Side-chain replacements in a nanobody directed at a Streptomyces CdiI protein

The target is a CdiI immunity protein domain-containing protein from Streptomyces.

Target sequence: MAVPHEDLVQMITDILSPKAAVRDRAADTTTDLTSSYSEEDVRVLVRALAAAAALESNQSALEAQLHAISEIDVTGLAHPDDFYYLRQINRETLPEQLEEYLRDLFEE

Starting nanobody, numbered sequentially and not by an antibody scheme: QLQLVESGGGLVQAGGSMRLSCAASRNLSRFYVGWHRQAPGKQRELVAKIEGSSTDYADSVKGRFTISRDNTKNTVYLQMNSLKVEDTAVYYCAALNGISDQEYWGQGTQVTVSS

A model of the two together, with the target as the first chain:
Amino acid sequence: MAVPHEDLVQMITDILSPKAAVRDRAADTTTDLTSSYSEEDVRVLVRALAAAAALESNQSALEAQLHAISEIDVTGLAHPDDFYYLRQINRETLPEQLEEYLRDLFEE
Amino acid sequence: QLQLVESGGGLVQAGGSMRLSCAASRNLSRFYVGWHRQAPGKQRELVAKIEGSSTDYADSVKGRFTISRDNTKNTVYLQMNSLKVEDTAVYYCAALNGISDQEYWGQGTQVTVSS
Repeated sequence: MAVPHEDLVQMITDILSPKAAVRDRAADTTTDLTSSYSEEDVRVLVRALAAAAALESNQSALEAQLHAISEIDVTGLAHPDDFYYLRQINRETLPEQLEEYLRDLFEE
Repeated sequence: QLQLVESGGGLVQAGGSMRLSCAASRNLSRFYVGWHRQAPGKQRELVAKIEGSSTDYADSVKGRFTISRDNTKNTVYLQMNSLKVEDTAVYYCAALNGISDQEYWGQGTQVTVSS
């Protein structure tokens, strides 16, 4: 089953919003529908969340984005390259709880 | 560190079937996972690969081999049907981390197809 196209477009728009509160809430919302995502839905959402995370300066939004990626990853439908931009996150200054998400995703 | 352990190899008659298993120490969703084989005196070749639900196969095995994954067991399988003597090789499971580009290989399992 797939998410309606219009809903997917809105989710992506909100994930990449210029407002941190919108990005934060959008990331959380993506975890509500994981059983409904097609493979293409998963790929697009993970790519959008990873791109948002790579540019994210708000720690609450970053946590929501990394959590969402981790939850969606359980579907097994993402492709390895969908996670690529997570490698650009500056990890030196992250709180331990955020660093734990990345250690798991990077297999450290 | 990701660890991969192959099992299921052995001796089989031509025309027979065999299933190889690749047990991983953790879930493989972020990995390009494939089966490779190396026959005596030949270069190692990719046989099958899986990412997400997408699969791809070497021409020499299409229609005979099927790669699949069980995420609940962190295991990738290679079902080999209609085996031929030329399928005789050491079969390796390999995974490539899409984020770090690090490669992981199992120790290999011998498959011998007799006429």

All structures and effects on binding described here come from computation, and none has been measured by experiment.

In the first trial, the R30L+D101E change to the binder is predicted to be neutral for binding. In CDR1, R30 forms salt bridges with target D73 and E107, hydrogen bonds to the backbone of D104 and L105, and rests against F83 and L105. Leucine gives up the polar interactions but keeps the nonpolar ones and also reaches target F106. In CDR3, D101 pairs with target R87, whereas the longer glutamate finds no lasting partner. Binder R26 also loses its salt bridges, and binder I99 exchanges its backbone hydrogen bond to target R87 for packing against that residue. Added hydrophobic contact may offset the polar losses. The starting design is retained.

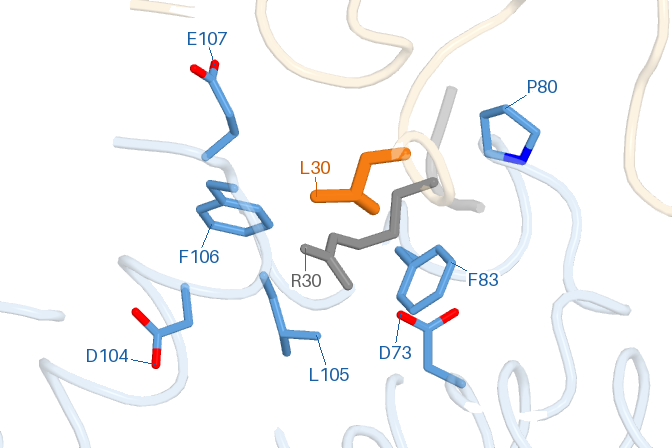
R30L is shown with the old side chain in gray, the new one in orange and target residues, including D73, F83, L105, F106 and E107, in blue. These views use one predicted model apiece and draw its polar contacts as dashes; some don't hold up in repeat predictions, and the text doesn't count them.

Scoring of R30K against the target places its predicted binding level with that of the starting design. Lysine preserves the salt bridges to target D73 and E107 and lies against F83, L105 and E107. It lacks the hydrogen bonds that arginine makes to the target backbone, and binder I99 loses touch with target L105. A positive charge on a long aliphatic stem seems to do much the same job in either form. The replacement is not adopted in this trial.

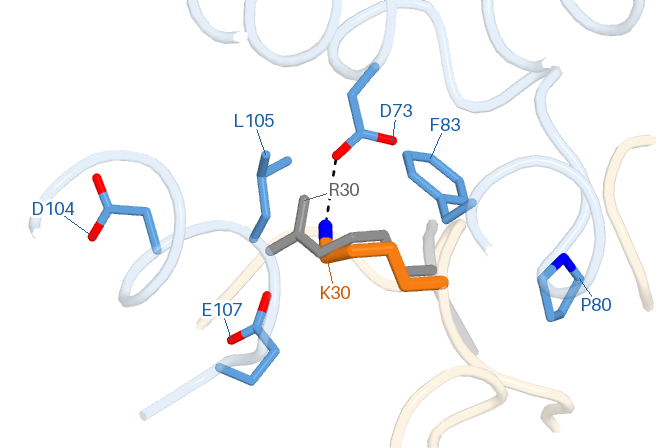
R30K is shown among target D73, F83, D104, L105 and E107.

The F31Y+G98W variant is expected to bind the target worse and is set aside. Binder F31 originally lies against target E107, while G98 in CDR3 only grazes target P80 and Y84. The variant cannot be placed reliably on the target, so its contacts are unknown. Tryptophan may be too large for a site occupied by glycine, although its effect cannot be separated from that of the new hydroxyl at position 31.

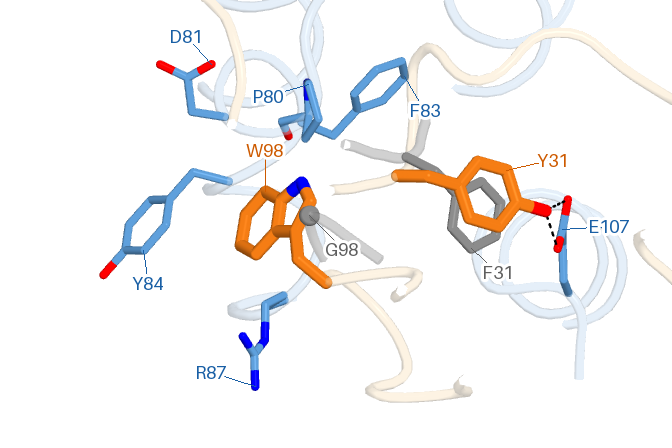
F31Y+G98W is shown with target P80, Y84, R87 and E107.

The S54I change in CDR2 makes little difference to predicted binding. Serine sits at the fringe of the interface, just within reach of target E39 and H79. Isoleucine settles against H79, and binder S29 gains a hydrogen bond to the backbone of target D73. These additions bring no evident advantage, and the starting design remains the best design so far.

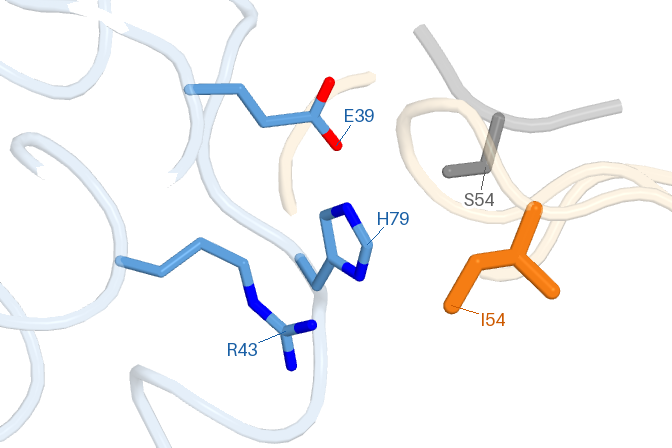
S54I is shown beside target E39, R43 and H79.

Scoring of Y32V+S53R puts its predicted binding far below that of the best design so far. Before the change, binder Y32 rests on target P80 and binder S53 hydrogen bonds to target E39. Afterwards, no dependable binding arrangement emerges. Aromatic rings often stack well on proline, and valine may be too short to substitute. Arginine could in principle pair with E39, but it needs much more room than serine. Either replacement could be responsible, and neither is kept.

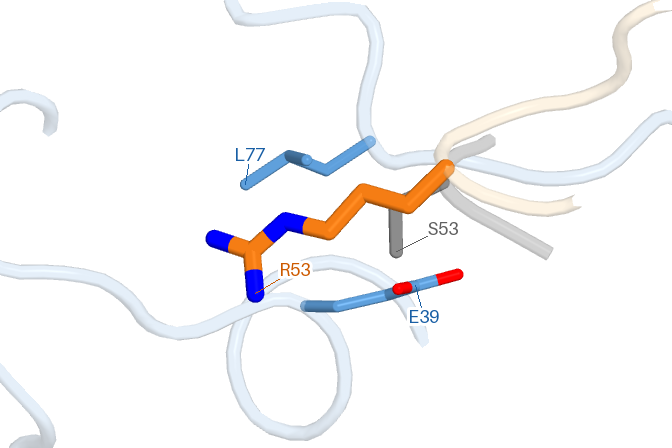
S53R is shown near target E39 and L77.

The R30W+F31E variant is predicted to bind far worse, and its position on the target is uncertain. Tryptophan removes the positive charge that pairs with target D73 and E107. Glutamate puts a negative charge where the binder's phenylalanine lay against E107. Both replacements plausibly make CDR1 a poorer match for this acidic surface, and the pair is discarded.

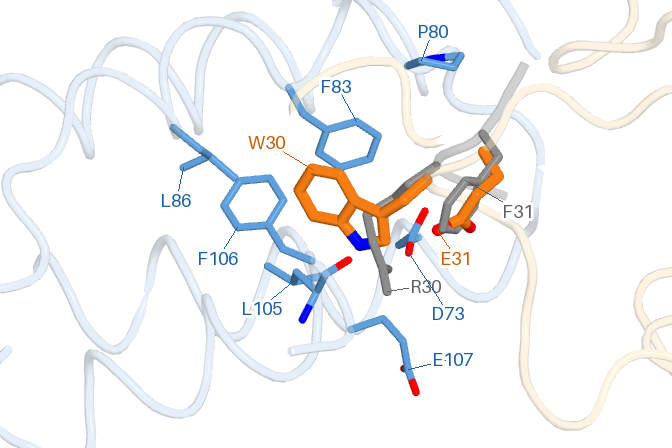
R30W+F31E is shown with target D73, F83, L105 and E107.

The R30K+E51D change is predicted to help binding. In this model K30 keeps the salt bridge to target D73 and the packing against F83 and L105, without arginine's links to E107 and the target backbone. In CDR2, D51 touches target P80 just as glutamate did, and binder I99 gains packing against target R87. Since R30K alone is neutral, the benefit appears to come from shortening the acid at position 51, at least in the presence of K30. The contacts do not make the reason clear. Both replacements are carried forward into the best design so far.

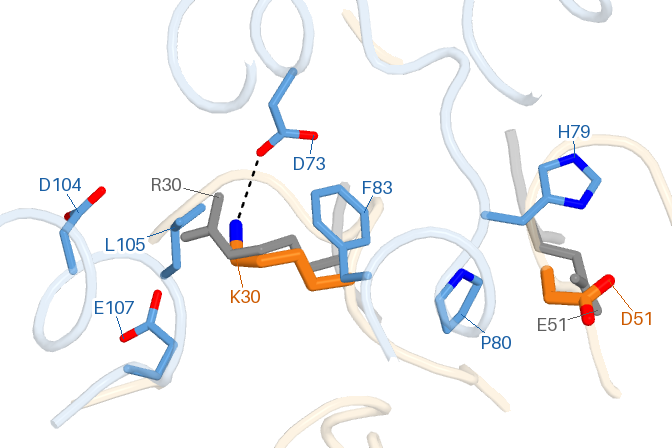
R30K+E51D is shown with target D73, H79, P80, F83 and L105.

Scoring of S29L+S100Y on this new background places it far lower in predicted binding, and it is not kept. Binder S29 hydrogen bonds to target D73 and sits against G76, while binder S100 makes only glancing contact with target F106. The variant yields no trustworthy complex. Leucine cannot supply the serine's side-chain hydrogen bond, and both replacements add bulk close to the target, so lost bonding and crowding are each possible causes.

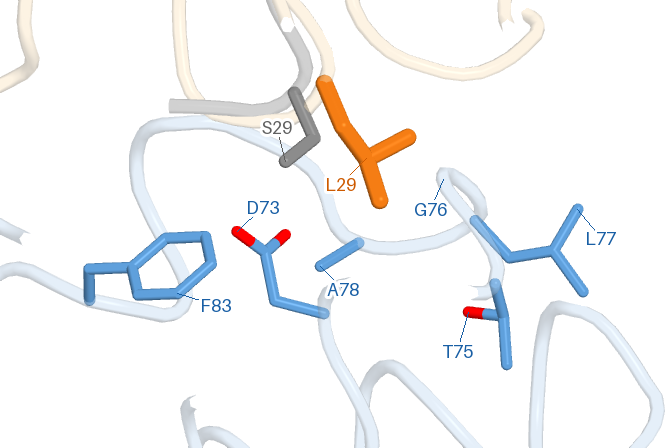
S29L is shown near target D73, G76 and A78, with the variant superimposed on the earlier design's pose.

The D51Y+D101W variant is expected to bind far worse than the best design so far. It exchanges small acidic residues for large aromatic ones, at the contact with target P80 and at the salt bridge with target R87, respectively. Tryptophan cannot preserve that salt bridge, and either ring might obstruct the fit. The modelling does not settle on a placement, and this trial cannot divide the loss between the two replacements.

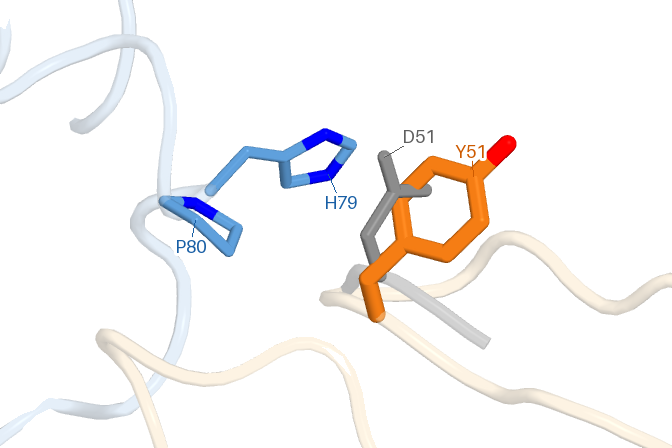
D51Y is shown beside target H79 and P80.

The R26Y+F31N change is predicted to hurt binding and is also dropped. Binder R26 forms salt bridges with target D104 and E107 and lies along E107, and tyrosine retains only the packing. Binder F31 also rests on E107, whereas asparagine merely brushes target P80. The nanobody adopts a different orientation, which suggests that the original residues together help to position CDR1 at the target's acidic C-terminal end.

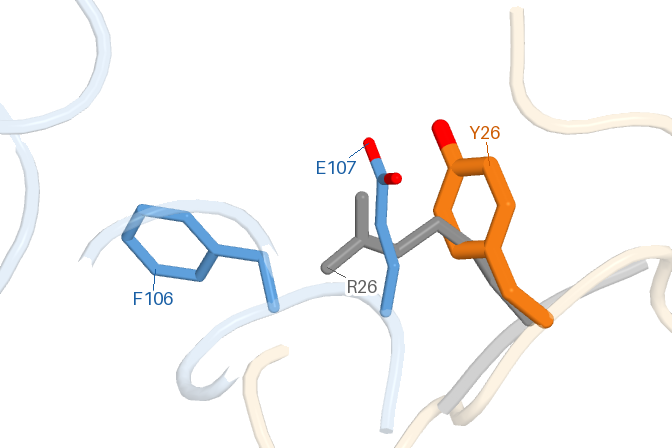
R26Y is shown with target F106 and E107, with the old binder superimposed on the new pose.

Scoring of D51Y alone places its predicted binding far below that of the best design so far, so D51 stays. The aspartate lies against target P80, but with tyrosine there is no reliable model of the complex. This replacement is therefore enough to produce a large loss like that of D51Y+D101W, leaving the effect of D101W unknown. The apparent order at position 51, aspartate over glutamate over tyrosine, is consistent with limited space and perhaps a preference for negative charge.

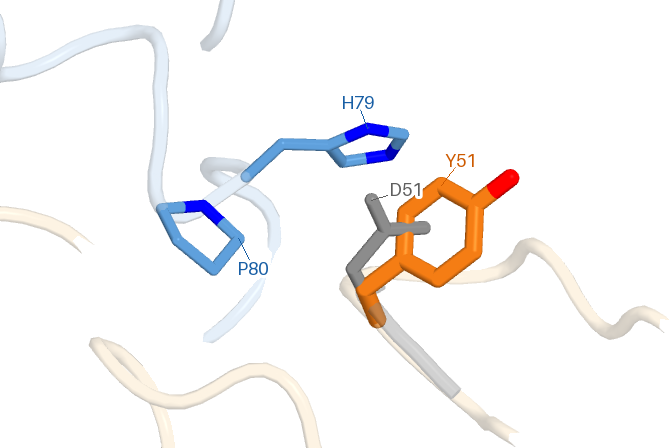
The single replacement D51Y is shown with target H79 and P80.

The R26Y+S100Y variant is predicted to bind far worse and is rejected. It removes the charge that pairs with target D104 and E107 and introduces a large ring where serine skims target F106. No convincing arrangement on the target results. Each replacement has now appeared in two unfavorable pairs, which casts suspicion on both without isolating either.

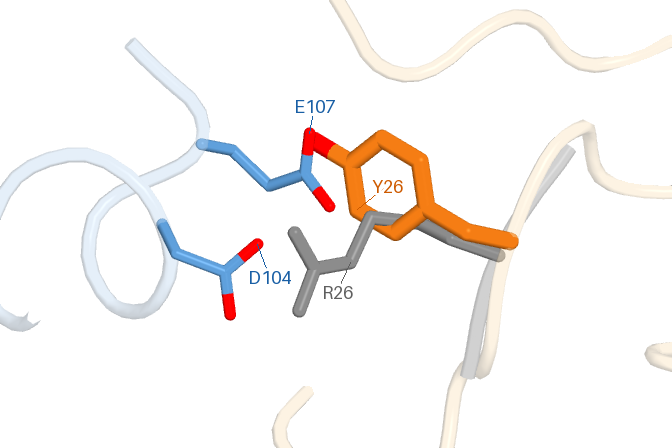
R26Y is shown with target D104 and E107, with the variant overlaid on the earlier design's pose.

The G98A change is predicted to help binding greatly. Glycine has only marginal contact with target P80, Y84 and R87. Alanine fits against P80, and its backbone hydrogen bonds to R87. Other parts of the binder also engage: Y32 gains packing and a hydrogen bond with target D81, and S100 comes to rest on target F106. The added methyl group may fill a small gap and, because alanine is less flexible than glycine, hold CDR3 in a shape suited to the target. A98 joins K30 and D51 in the best design so far.

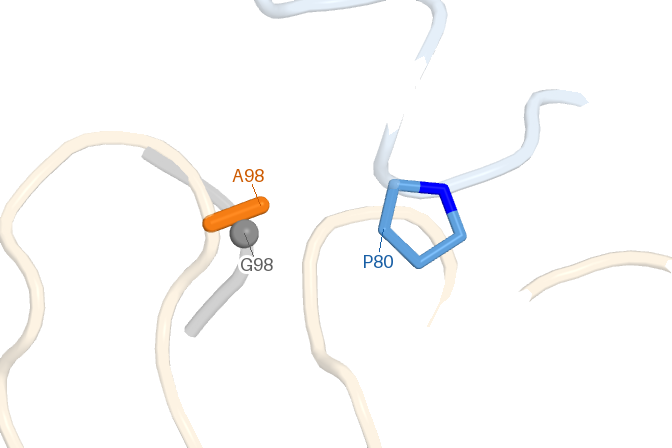
G98A is shown next to target P80.

Scoring of A98I+D101Q gives far weaker predicted binding than the best design so far. Isoleucine still touches target P80 but loses the backbone hydrogen bond to R87, and the neutral glutamine gives up the salt bridge to R87 without finding another partner. Binder I99 loses its own backbone bond to R87 and its contact with target F83, while binder K30 trades target E107 for F106 and the L105 backbone. The branched isoleucine may push CDR3 out of position. The earlier tolerance of a lost salt bridge in R30L+D101E fits this reading, but D101Q may also contribute. Neither replacement is retained.

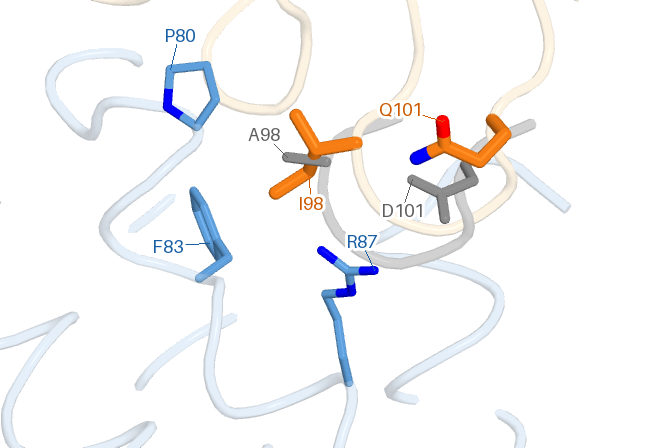
A98I+D101Q is shown with target P80, F83 and R87.

The N97P variant is expected to bind the target far worse and is set aside. Binder N97 hydrogen bonds to the backbone of target F106, whereas proline scarcely reaches F106 or R87. CDR1 contacts shift as well. Binder R26 and K30 gain hydrogen bonds to the target L105 backbone, but N27 loses its bond to the target D73 backbone, S29 its contact with target A78, and K30 its salt bridge with target E107. Proline cannot donate a hydrogen bond and restricts the backbone, so it probably both removes an anchor and distorts the loop.

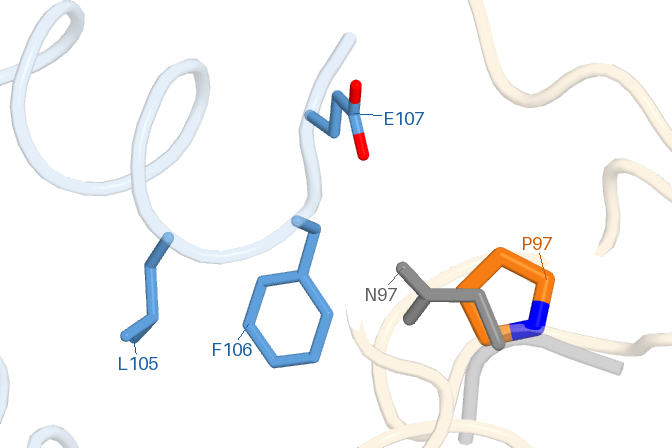
N97P is shown beside target L105, F106 and E107.

The S29I+N97V change is predicted to hurt binding severely. Binder S29 hydrogen bonds to target D73 and touches A78, while isoleucine only lies against G76. Valine replaces the hydrogen bond from N97 to the target F106 backbone with nonpolar contact. Binder K30 gains contacts with target D73, L105 and F106, but K30 and F31 both part from target E107, and N27 loses its bond to the D73 backbone. Hydrophobic contact seems a poor substitute for hydrogen bonding at one or both replaced positions, and the pair is not kept.

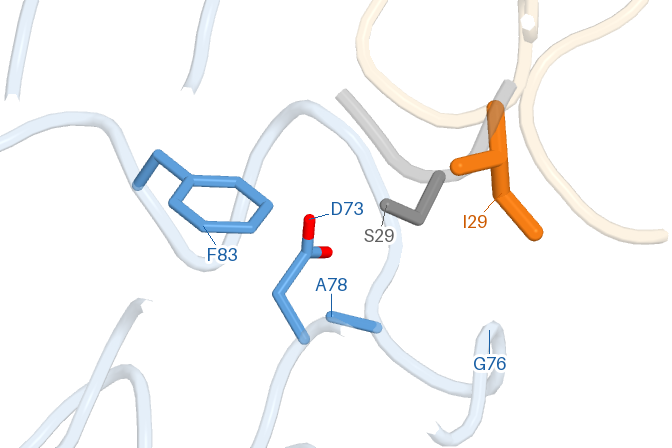
S29I is shown among target D73, G76, A78 and F83.

The best design overall carries R30K+E51D+G98A. It is predicted to bind far better than the starting nanobody, and its interface is modelled with confidence.

Final sequence: QLQLVESGGGLVQAGGSMRLSCAASRNLSKFYVGWHRQAPGKQRELVAKIDGSSTDYADSVKGRFTISRDNTKNTVYLQMNSLKVEDTAVYYCAALNAISDQEYWGQGTQVTVSS

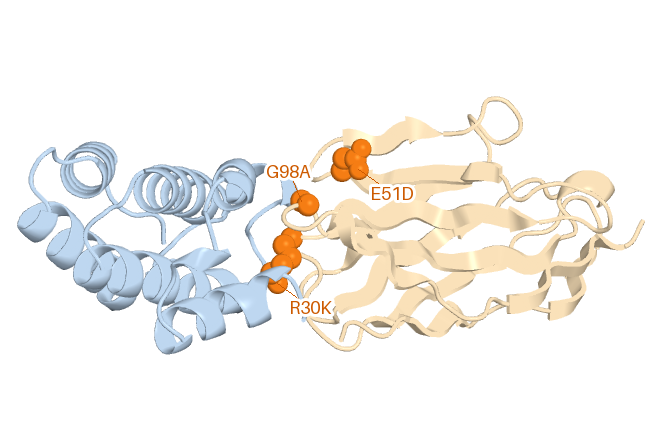
The whole final complex is shown with the target in pale blue, the binder in pale orange and the side chains of R30K+E51D+G98A as orange spheres.

The predictions favor a binder whose CDR1 brings positive charge to the target's acidic residues, with R26 meeting target D104 and E107 and K30 meeting target D73 and E107. Position 30 also supplies aliphatic contact with target F83 and L105. Arginine serves about as well there, and leucine is tolerated alongside D101E. Small polar residues at binder positions 27 and 29 hydrogen bond to target D73, while the aromatic F31 covers target E107 and Y32 covers target P80 and D81. In CDR2, a short acid is preferred at position 51, and position 54 accepts either serine or isoleucine.

In CDR3, the predictions favor asparagine at 97 to bond with the target F106 backbone and alanine at 98 to fit against target P80. The hydrophobic I99, never varied here, lies among target F83, L86, R87, L105 and F106, with binder S100 against F106 and binder D101 paired with R87. The clearest replacements to avoid are tyrosine at 51 and proline at 97. The paired trials also argue, less directly, against bulky side chains at 29, 98 and 100, and against stripping CDR1 of its positive charge and aromatic rings.